User: What surface does this nanobody cover on its target, an HPt domain-containing protein from Eubacteriales?

Target: MDREQMEKLAAAGINAVDAMERFMGSDALYKKYMEMFVQDRTYFDLCRAVSTGDWRQAQDASHTLKGICGNLSMTVLYKLFSSQVTLLREGRSDEAAALMPQIDDAYAKAVQAAVQMRTW

Starting nanobody: EVQLLESGGGLVQPGGSLRLSCAASGFTFDEDIMSWVRQAPGKGPEWVSAIMQKWDSTDYADSVKGRFTISRDNSKNTLYLQMNSLRAEDTAVYYCAKQHAGDYGPTYYRGQGTLVTVSS

The predicted pose of the binder on its target:
């Protein structure tokens, strides 16, 4: 992974140095998991759950996304989902829903970066 | 508290087989990337294999492809590495590892390791 690629990941809220350490420098493995992230539908499950007030499903989806993002060094999303999970567990659903604009923005950036990795 | 305990190592002749086990506790086993890492005497750690059950994905380093098989039993919270056609170059301490879901601090957890010695 070259310097320009690492800078694109950083702009998308992804810690490339941490990712290289986690995957022991296997860019191919990280790239494969990033493609699987693009295909994963859990984010859309979260969006639906929040829009319909299904807070149990929102908590489950948010927790799953926290785990995924943490494993892929998506540090911005990891922090947002960690906060959202805590709020949902405490029954603070309005505050958890209020995080969705920031989550949506960070998610779009992470997906865009993962799609760009297809050409790397 | 995350706990990983490797077992199943030992002395084996070239061409032989061993099955390593990793008993895991203190986290949601099926949501994390689990991996095997090895460290040969006098060398740095080398990634061997990874499994991500959420996405039904298994991956191997080129040096072990076709000889090693990673698997997991979620009912026992146990990760396995089946090692066939062992070579002297496979001599190492083998560690089970779990990816840490966080931006800062340790990038992964590992156990104490189990020694595999491949020797005539």
């Amino acid at each position: 992974m070259d310097r320009e690629q690492m800078e694109k990941l950083a702009a998308a809220g992804i810690n490339a140095v941490d990712a290289m350490e986690r995957f022991m420098g296997s860019d191919a493995l990280y790239k494969k998991y990033m493609e699987m992230f693009v295909q994963d539908r859990t984010y859309f499950d979260l969006c639906r759950a929040v829009s319909t007030g299904d807070w149990r499903q929102a908590q489950d989806a948010s927790h799953t996304l926290k785990g995924i993002c943490g494993n892929l060094s998506m540090t911005v999303l990891y922090k947002l989902f960690s906060s959202q999970v805590t709020l949902l567990r405490e029954g603070r659903s309005d505050e958890a829903a209020a995080l969705m604009p920031q989550i949506d923005d960070a998610y779009a950036k992470a997906v865009q970066a993962a799609v760009q990795m297809r050409t790397w | 508290e995350v706990q990983l305990l490797e077992s199943g190592g030992g002395l084996v002749q070239p061409g032989g087989s061993l099955r390593l086990s990793c008993a895991a506790s203190g986290f949601t086993f099926d949501e994390d990337i689990m991996s095997w890492v090895r460290q040969a005497p006098g060398k740095g750690p080398e990634w061997v294999s990874a499994i991500m059950q959420k996405w039904d994905s298994t991956d191997y380093a080129d040096s072990v492809k076709g000889r090693f098989t990673i698997s997991r039993d979620n009912s026992k919270n146990t990760l396995y590495l089946q090692m066939n056609s062992l070579r002297a170059e496979d001599t190492a301490v083998y560690y089970c590892a779990k990816q840490h879901a966080g931006d800062y601090g340790p990038t992964y957890y590992r156990g104490q390791g189990t020694l595999v010695t491949v020797s005539s």

Model: It covers a mostly helical face, taking in target residues from E21 to D40 and from T64 to L72. Hydrophobic side chains such as F23, M24, M36 and I68 lie there among charged and polar ones. The binder meets them with its three CDR loops and some framework. All structures and binding effects here are predicted, and none is measured. Numbering is sequential along each chain, not by an antibody scheme, and each variant is made from the best design so far, the parent.

User: Tell me if E31Y compromises binding.

Model: No, predicted binding is intact. In CDR1, E31 only grazes target H63, T64 and N71. Tyrosine rests against T64 and forms a backbone hydrogen bond with N71, but this brings no clear benefit, so the parent stays.

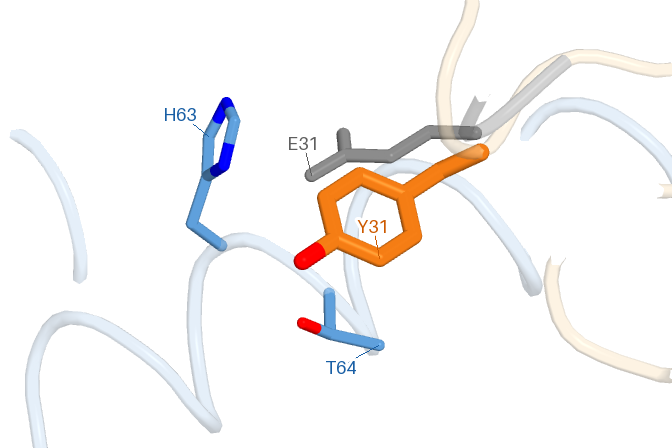
E31Y beside target H63 and T64, with the old side chain gray, the new one orange and target residues blue. Throughout, dashed lines are the polar contacts of just the one model drawn; a bond that most other predictions lack is treated as absent in the text.

User: Can I order Q99H without worrying about losing binding?

Model: Yes, binding is expected to hold steady. This CDR3 residue keeps its hydrogen bond to the backbone of target R22, while its packing shifts from R22 to F23. Binder V37 loses contact with target M24. The mutation is not kept.

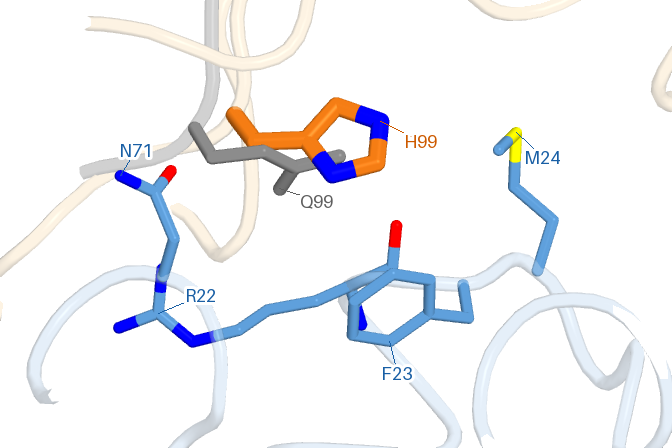
Q99H with target R22, F23, M24 and N71.

User: Suppose K54A/T107W were introduced. What would happen to binding?

Model: It is predicted to weaken, so neither is kept. In CDR2, K54 gives up a salt bridge with target D40 and contact with T64, leaving alanine against I68. In CDR3, tryptophan reaches target D18 and still touches R22, but loses threonine's hydrogen bonds to E21 and R22. Binder S57 also loses its contacts. Either mutation could be responsible.

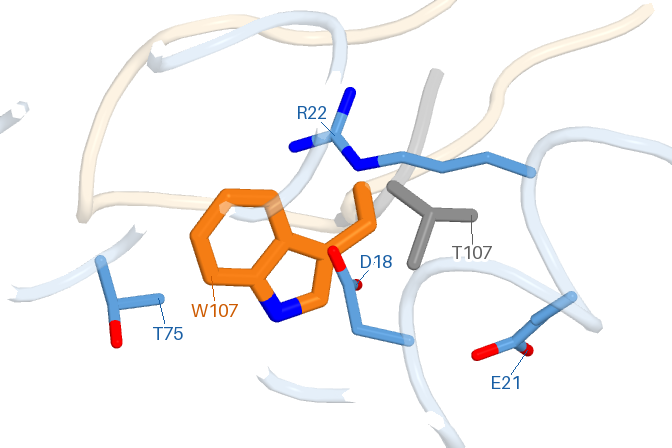
T107W with target D18, E21, R22 and T75.

User: Tell me if W55V compromises binding.

Model: Yes, predicted binding falls sharply. In CDR2, W55 nestles among target Y33, M36, F37, I68 and L72 and hydrogen-bonds to D40. Valine is probably too small to fill that space, though the variant cannot be placed reliably on the target. W55 stays.

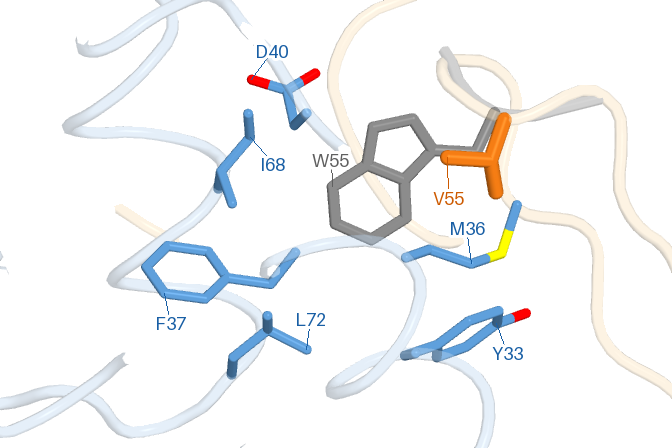
W55V laid onto the parent's pose, with target Y33, M36, F37, D40, I68 and L72.

User: Can I order I33V/D103G without losing binding?

Model: Yes, modelled binding is about the same. In CDR1, valine keeps isoleucine's contacts with target Y33 and N71 but no longer reaches F23. In CDR3, glycine gives up a faint contact with target Y78. Both losses appear tolerable, and the parent is unchanged.

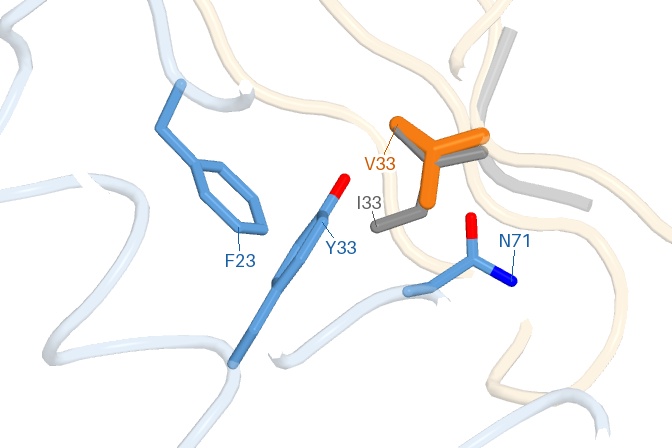
I33V with target F23, Y33 and N71.

User: Suppose D59G were introduced. What would happen?

Model: Binding is expected to weaken. In CDR2, D59 lies against target L29, forms a salt bridge with K32 and hydrogen-bonds to Y33. Glycine has no side chain to do this, a plausible cause, although the variant's binding geometry is uncertain. D59 stays.

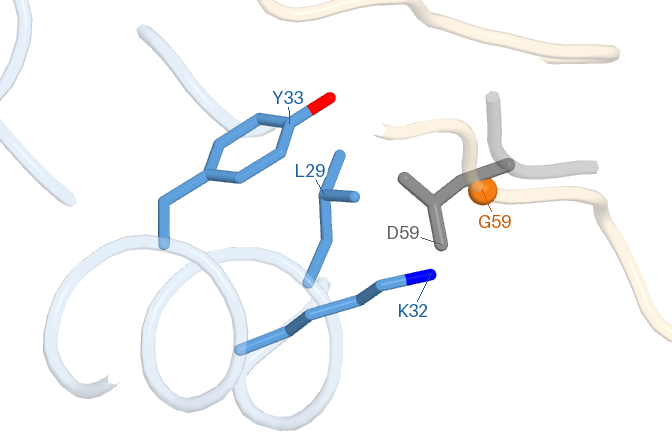
D59G with target L29, K32 and Y33.

User: Tell me if D32L compromises binding.

Model: No, it is predicted to stay much the same. Aspartate and leucine alike only brush target N71 from this CDR1 position. Binder K54 picks up contact with target I68, to little effect, and the mutation is not carried forward.

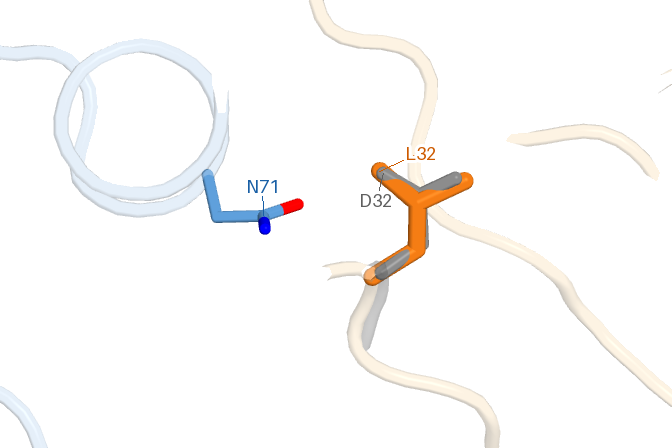
D32L with target N71.

User: Can I order W55M without worrying about binding?

Model: No, predicted binding drops, so W55 remains. Methionine is hydrophobic and flexible, but lacks the broad ring that meets target Y33, M36 and F37 and the NH that bonds to D40. Greasiness alone seems insufficient, though the new contacts are too uncertain to describe.

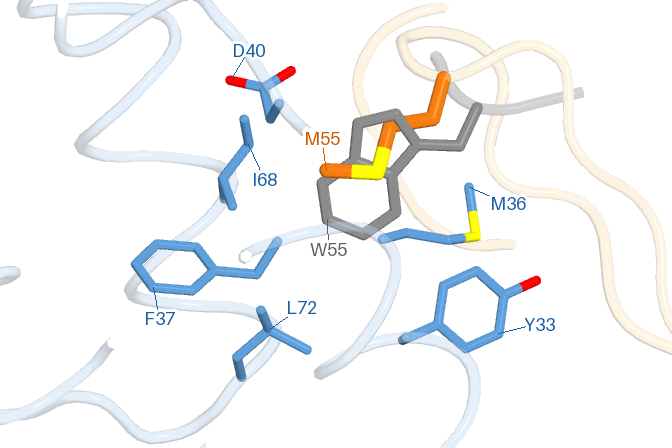
W55M with target Y33, M36, F37, D40, I68 and L72.

User: What would happen with D32Y/W55I?

Model: Binding is predicted to weaken greatly, and the pair is dropped. No dependable arrangement of the complex emerges. Given the earlier variants, losing tryptophan's hydrophobic contacts is a likelier cause than altering binder D32's light touch on target N71, but the mutations are not separated here.

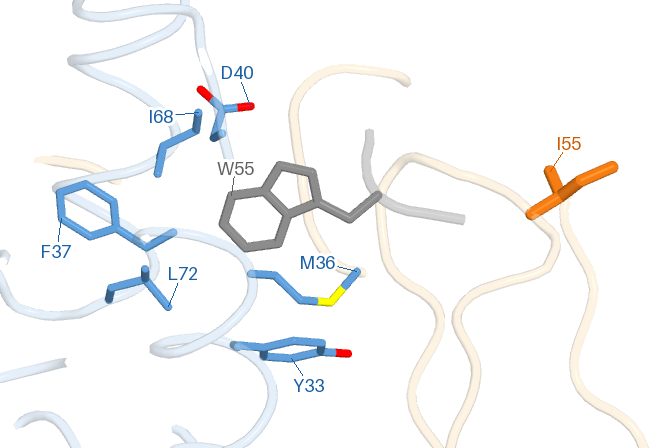
W55I laid onto the parent's pose, with target Y33, M36, F37, D40, I68 and L72.

User: Tell me if E31T/K54Y compromises binding.

Model: It doesn't; it strengthens predicted binding, and this variant becomes the parent. Where E31 made only glancing contact, threonine sits against target T64, G67 and I68, with a backbone hydrogen bond to N71. Tyrosine trades lysine's salt bridge with target D40 for a hydrogen bond to T42, and packs against I68 as well as T64. A closer fit along this helix may explain the gain, which belongs to the pair.

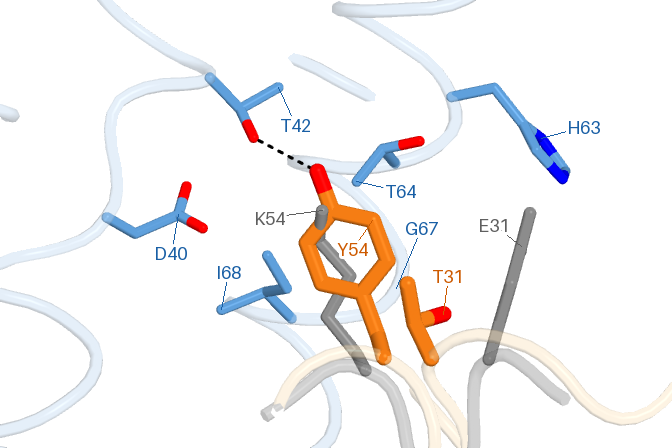
E31T/K54Y with target D40, T42, H63, T64, G67 and I68.

User: Can I order S57L without losing binding?

Model: No, binding is expected to drop. In CDR2, serine hydrogen-bonds to target K32 and touches M36. Leucine leans on K32 and Y33 but cannot make that bond, and binder T31 loses target I68. A small polar side chain seems better suited, and S57 stays.

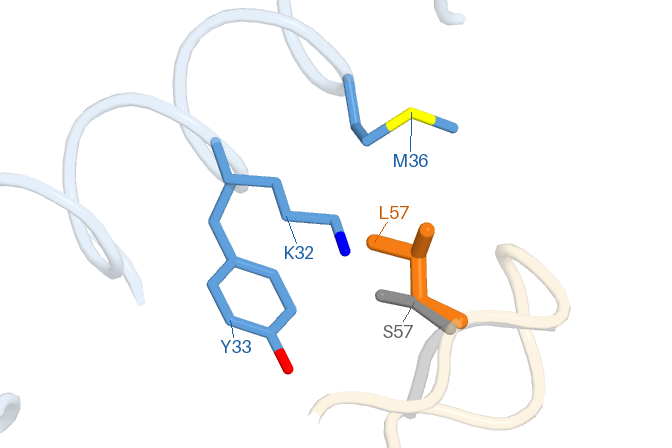
S57L with target K32, Y33 and M36.

User: Suppose W55L were introduced. What then?

Model: Predicted binding would be far weaker, so W55 is retained. Where this variant would sit is unclear. Leucine presumably cannot span target Y33, M36, F37 and I68 as tryptophan does, and its side chain offers D40 no hydrogen bond.

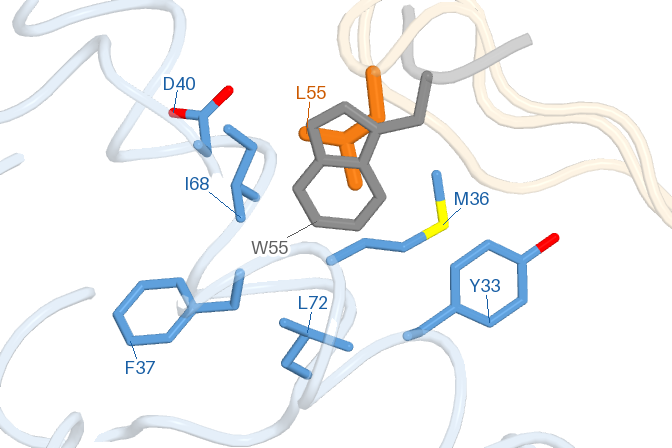
W55L with target Y33, M36, F37, D40, I68 and L72.

User: Tell me if Y54N compromises binding.

Model: Yes, severely, according to the prediction. Asparagine keeps contact with target I68 and hydrogen-bonds to N71, but loses tyrosine's hold on T42 and T64. Binder T31 also loses its packing against target T64, G67 and I68, suggesting that the ring helps seat CDR1. Y54 stays.

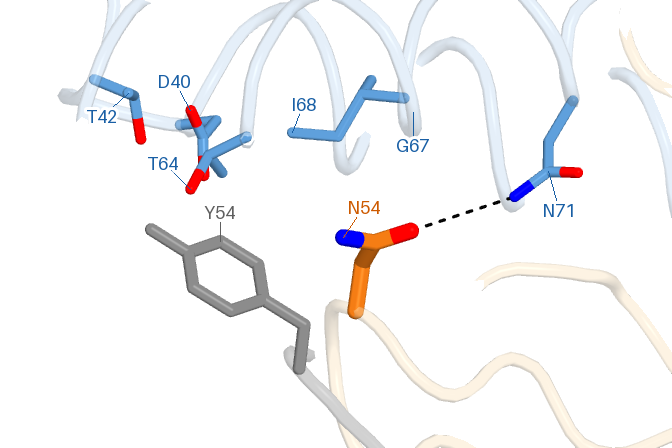
Y54N with target D40, T42, T64, G67, I68 and N71.

User: Can I order Q99L without worrying about binding?

Model: Yes, binding is predicted to improve, and this becomes the parent. Glutamine here simply rests against target R22. Leucine contacts both R22 and F23 and adds a backbone hydrogen bond to R22. A nonpolar side chain plausibly suits the arginine's carbon stem and the phenyl ring together, whereas histidine packed against only the ring. The gain comes although binder T31, H100 and A101 lose contacts with target I68, R22 and G70, respectively.

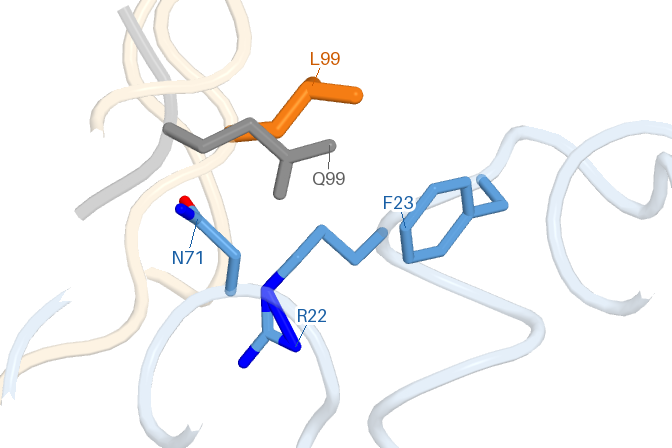
Q99L with target R22, F23 and N71.

User: What would S57Y/G102M do to binding?

Model: A large loss is predicted, and neither is kept. Tyrosine replaces the serine that bonds to target K32, while methionine replaces a CDR3 glycine that skims target Y78. Added bulk at either site might crowd the interface, but without a trustworthy model of this complex the cause remains open.

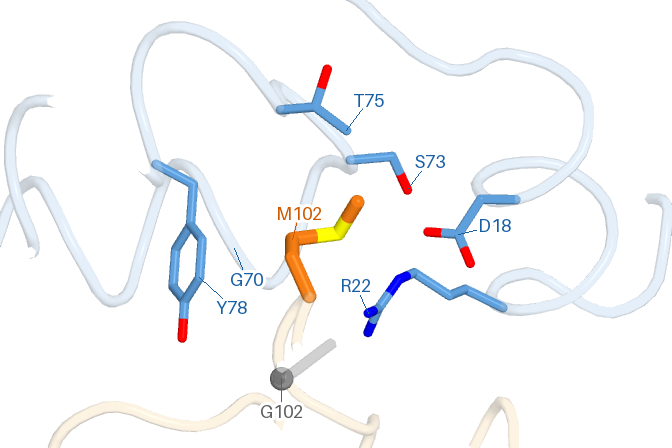
G102M with target D18, R22, G70, S73, T75 and Y78.

User: Tell me if S57T/D59P compromises binding.

Model: Yes, computed binding is far weaker, so the parent stands. Threonine hardly reaches target M36, and proline contacts target L29 and Y33, leaving K32 without serine's hydrogen bond or aspartate's salt bridge. Binder Y54 and L99 lose hydrogen bonds too, while A50 and H100 gain contacts. Abandoning target K32 is a likely cause, though neither mutation can be singled out.

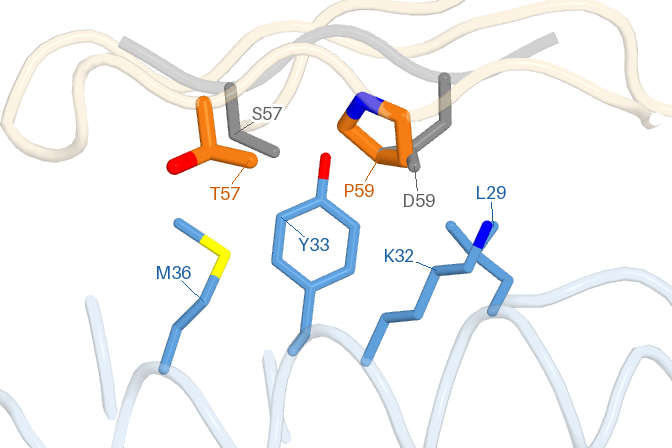
S57T/D59P with target L29, K32, Y33 and M36.

User: Can I order G102A/T107V without losing binding?

Model: No, modelled binding drops, and the pair is set aside. Alanine, like glycine, only grazes target Y78. Valine resembles threonine in shape and still touches target E21, but loses the hydrogen bonds to D18 and E21 and contact with R22. That points to the missing hydroxyl, without clearing G102A.

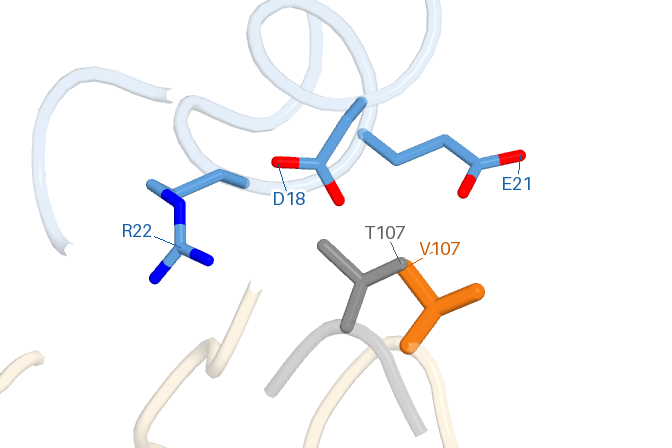
T107V with target D18, E21 and R22.

User: Suppose I33H were introduced. What would happen?

Model: Binding is expected to weaken greatly, so I33 stays. Histidine still meets target F23, Y33 and N71, but the backbone hydrogen bond to N71 disappears. Despite some new contacts elsewhere, binder L99 loses target F23 and its bond to R22, and binder T31 loses target T64. A polar ring may fit this aromatic patch less well than isoleucine or valine.

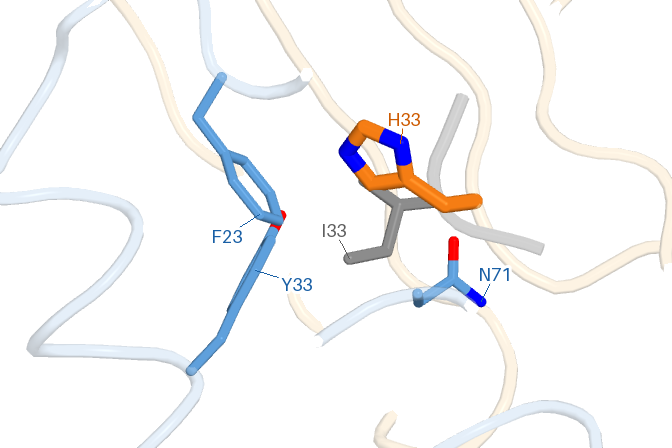
I33H with target F23, Y33 and N71.

User: Tell me if H100F compromises binding.

Model: It doesn't; predicted binding is much stronger, and the mutation is kept. In CDR3, histidine lies against target N71 and Y78, and phenylalanine covers G70 as well. A nonpolar ring may suit the flat surface that a glycine leaves on a helix. Elsewhere, binder T31 regains target I68, binder A50 meets target L29, and binder T58 forms a backbone hydrogen bond with target K32.

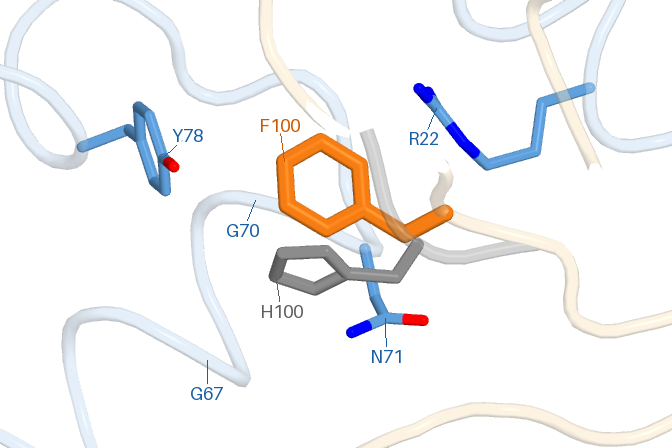
H100F with target R22, G67, G70, N71 and Y78.

User: Which design is best overall?

Model: The one carrying E31T/K54Y/Q99L/H100F. It is predicted to bind far better than the starting nanobody, and its interface is modelled with confidence.

Final nanobody: EVQLLESGGGLVQPGGSLRLSCAASGFTFDTDIMSWVRQAPGKGPEWVSAIMQYWDSTDYADSVKGRFTISRDNSKNTLYLQMNSLRAEDTAVYYCAKLFAGDYGPTYYRGQGTLVTVSS

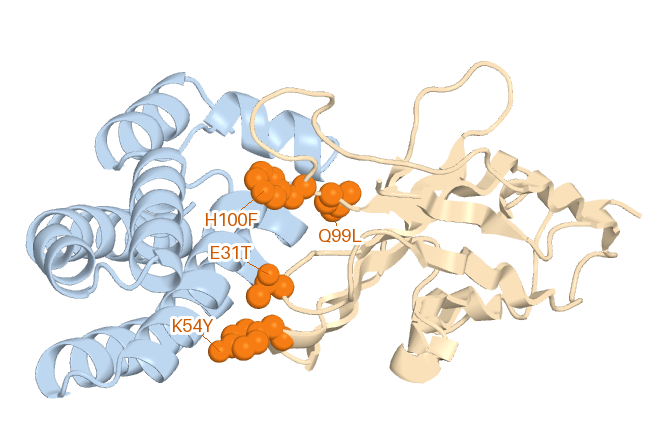
The whole final complex, with the target pale blue, the binder pale orange and the E31T/K54Y/Q99L/H100F side chains as orange spheres.

User: What does this target want from a binder?

Model: The predictions favor tryptophan at binder position 55, filling the hydrophobic patch around target Y33, M36, F37 and I68 while bonding to D40. They favor tyrosine at 54 together with threonine at 31 along target T64 to I68, and phenylalanine at 100 over target G70, N71 and Y78. Aliphatic side chains suit binder positions 99 and 33: leucine against target R22 and F23, and isoleucine or valine against target Y33 and N71.

They also favor keeping small polar partners for the target's charges, with binder S57 and D59 at target K32, and binder T107 at target E21, though the evidence for T107 comes only from paired mutations. They argue against smaller nonaromatic residues at binder positions 54 and 55, histidine at 33, bulk at 57 and removing the acid at 59.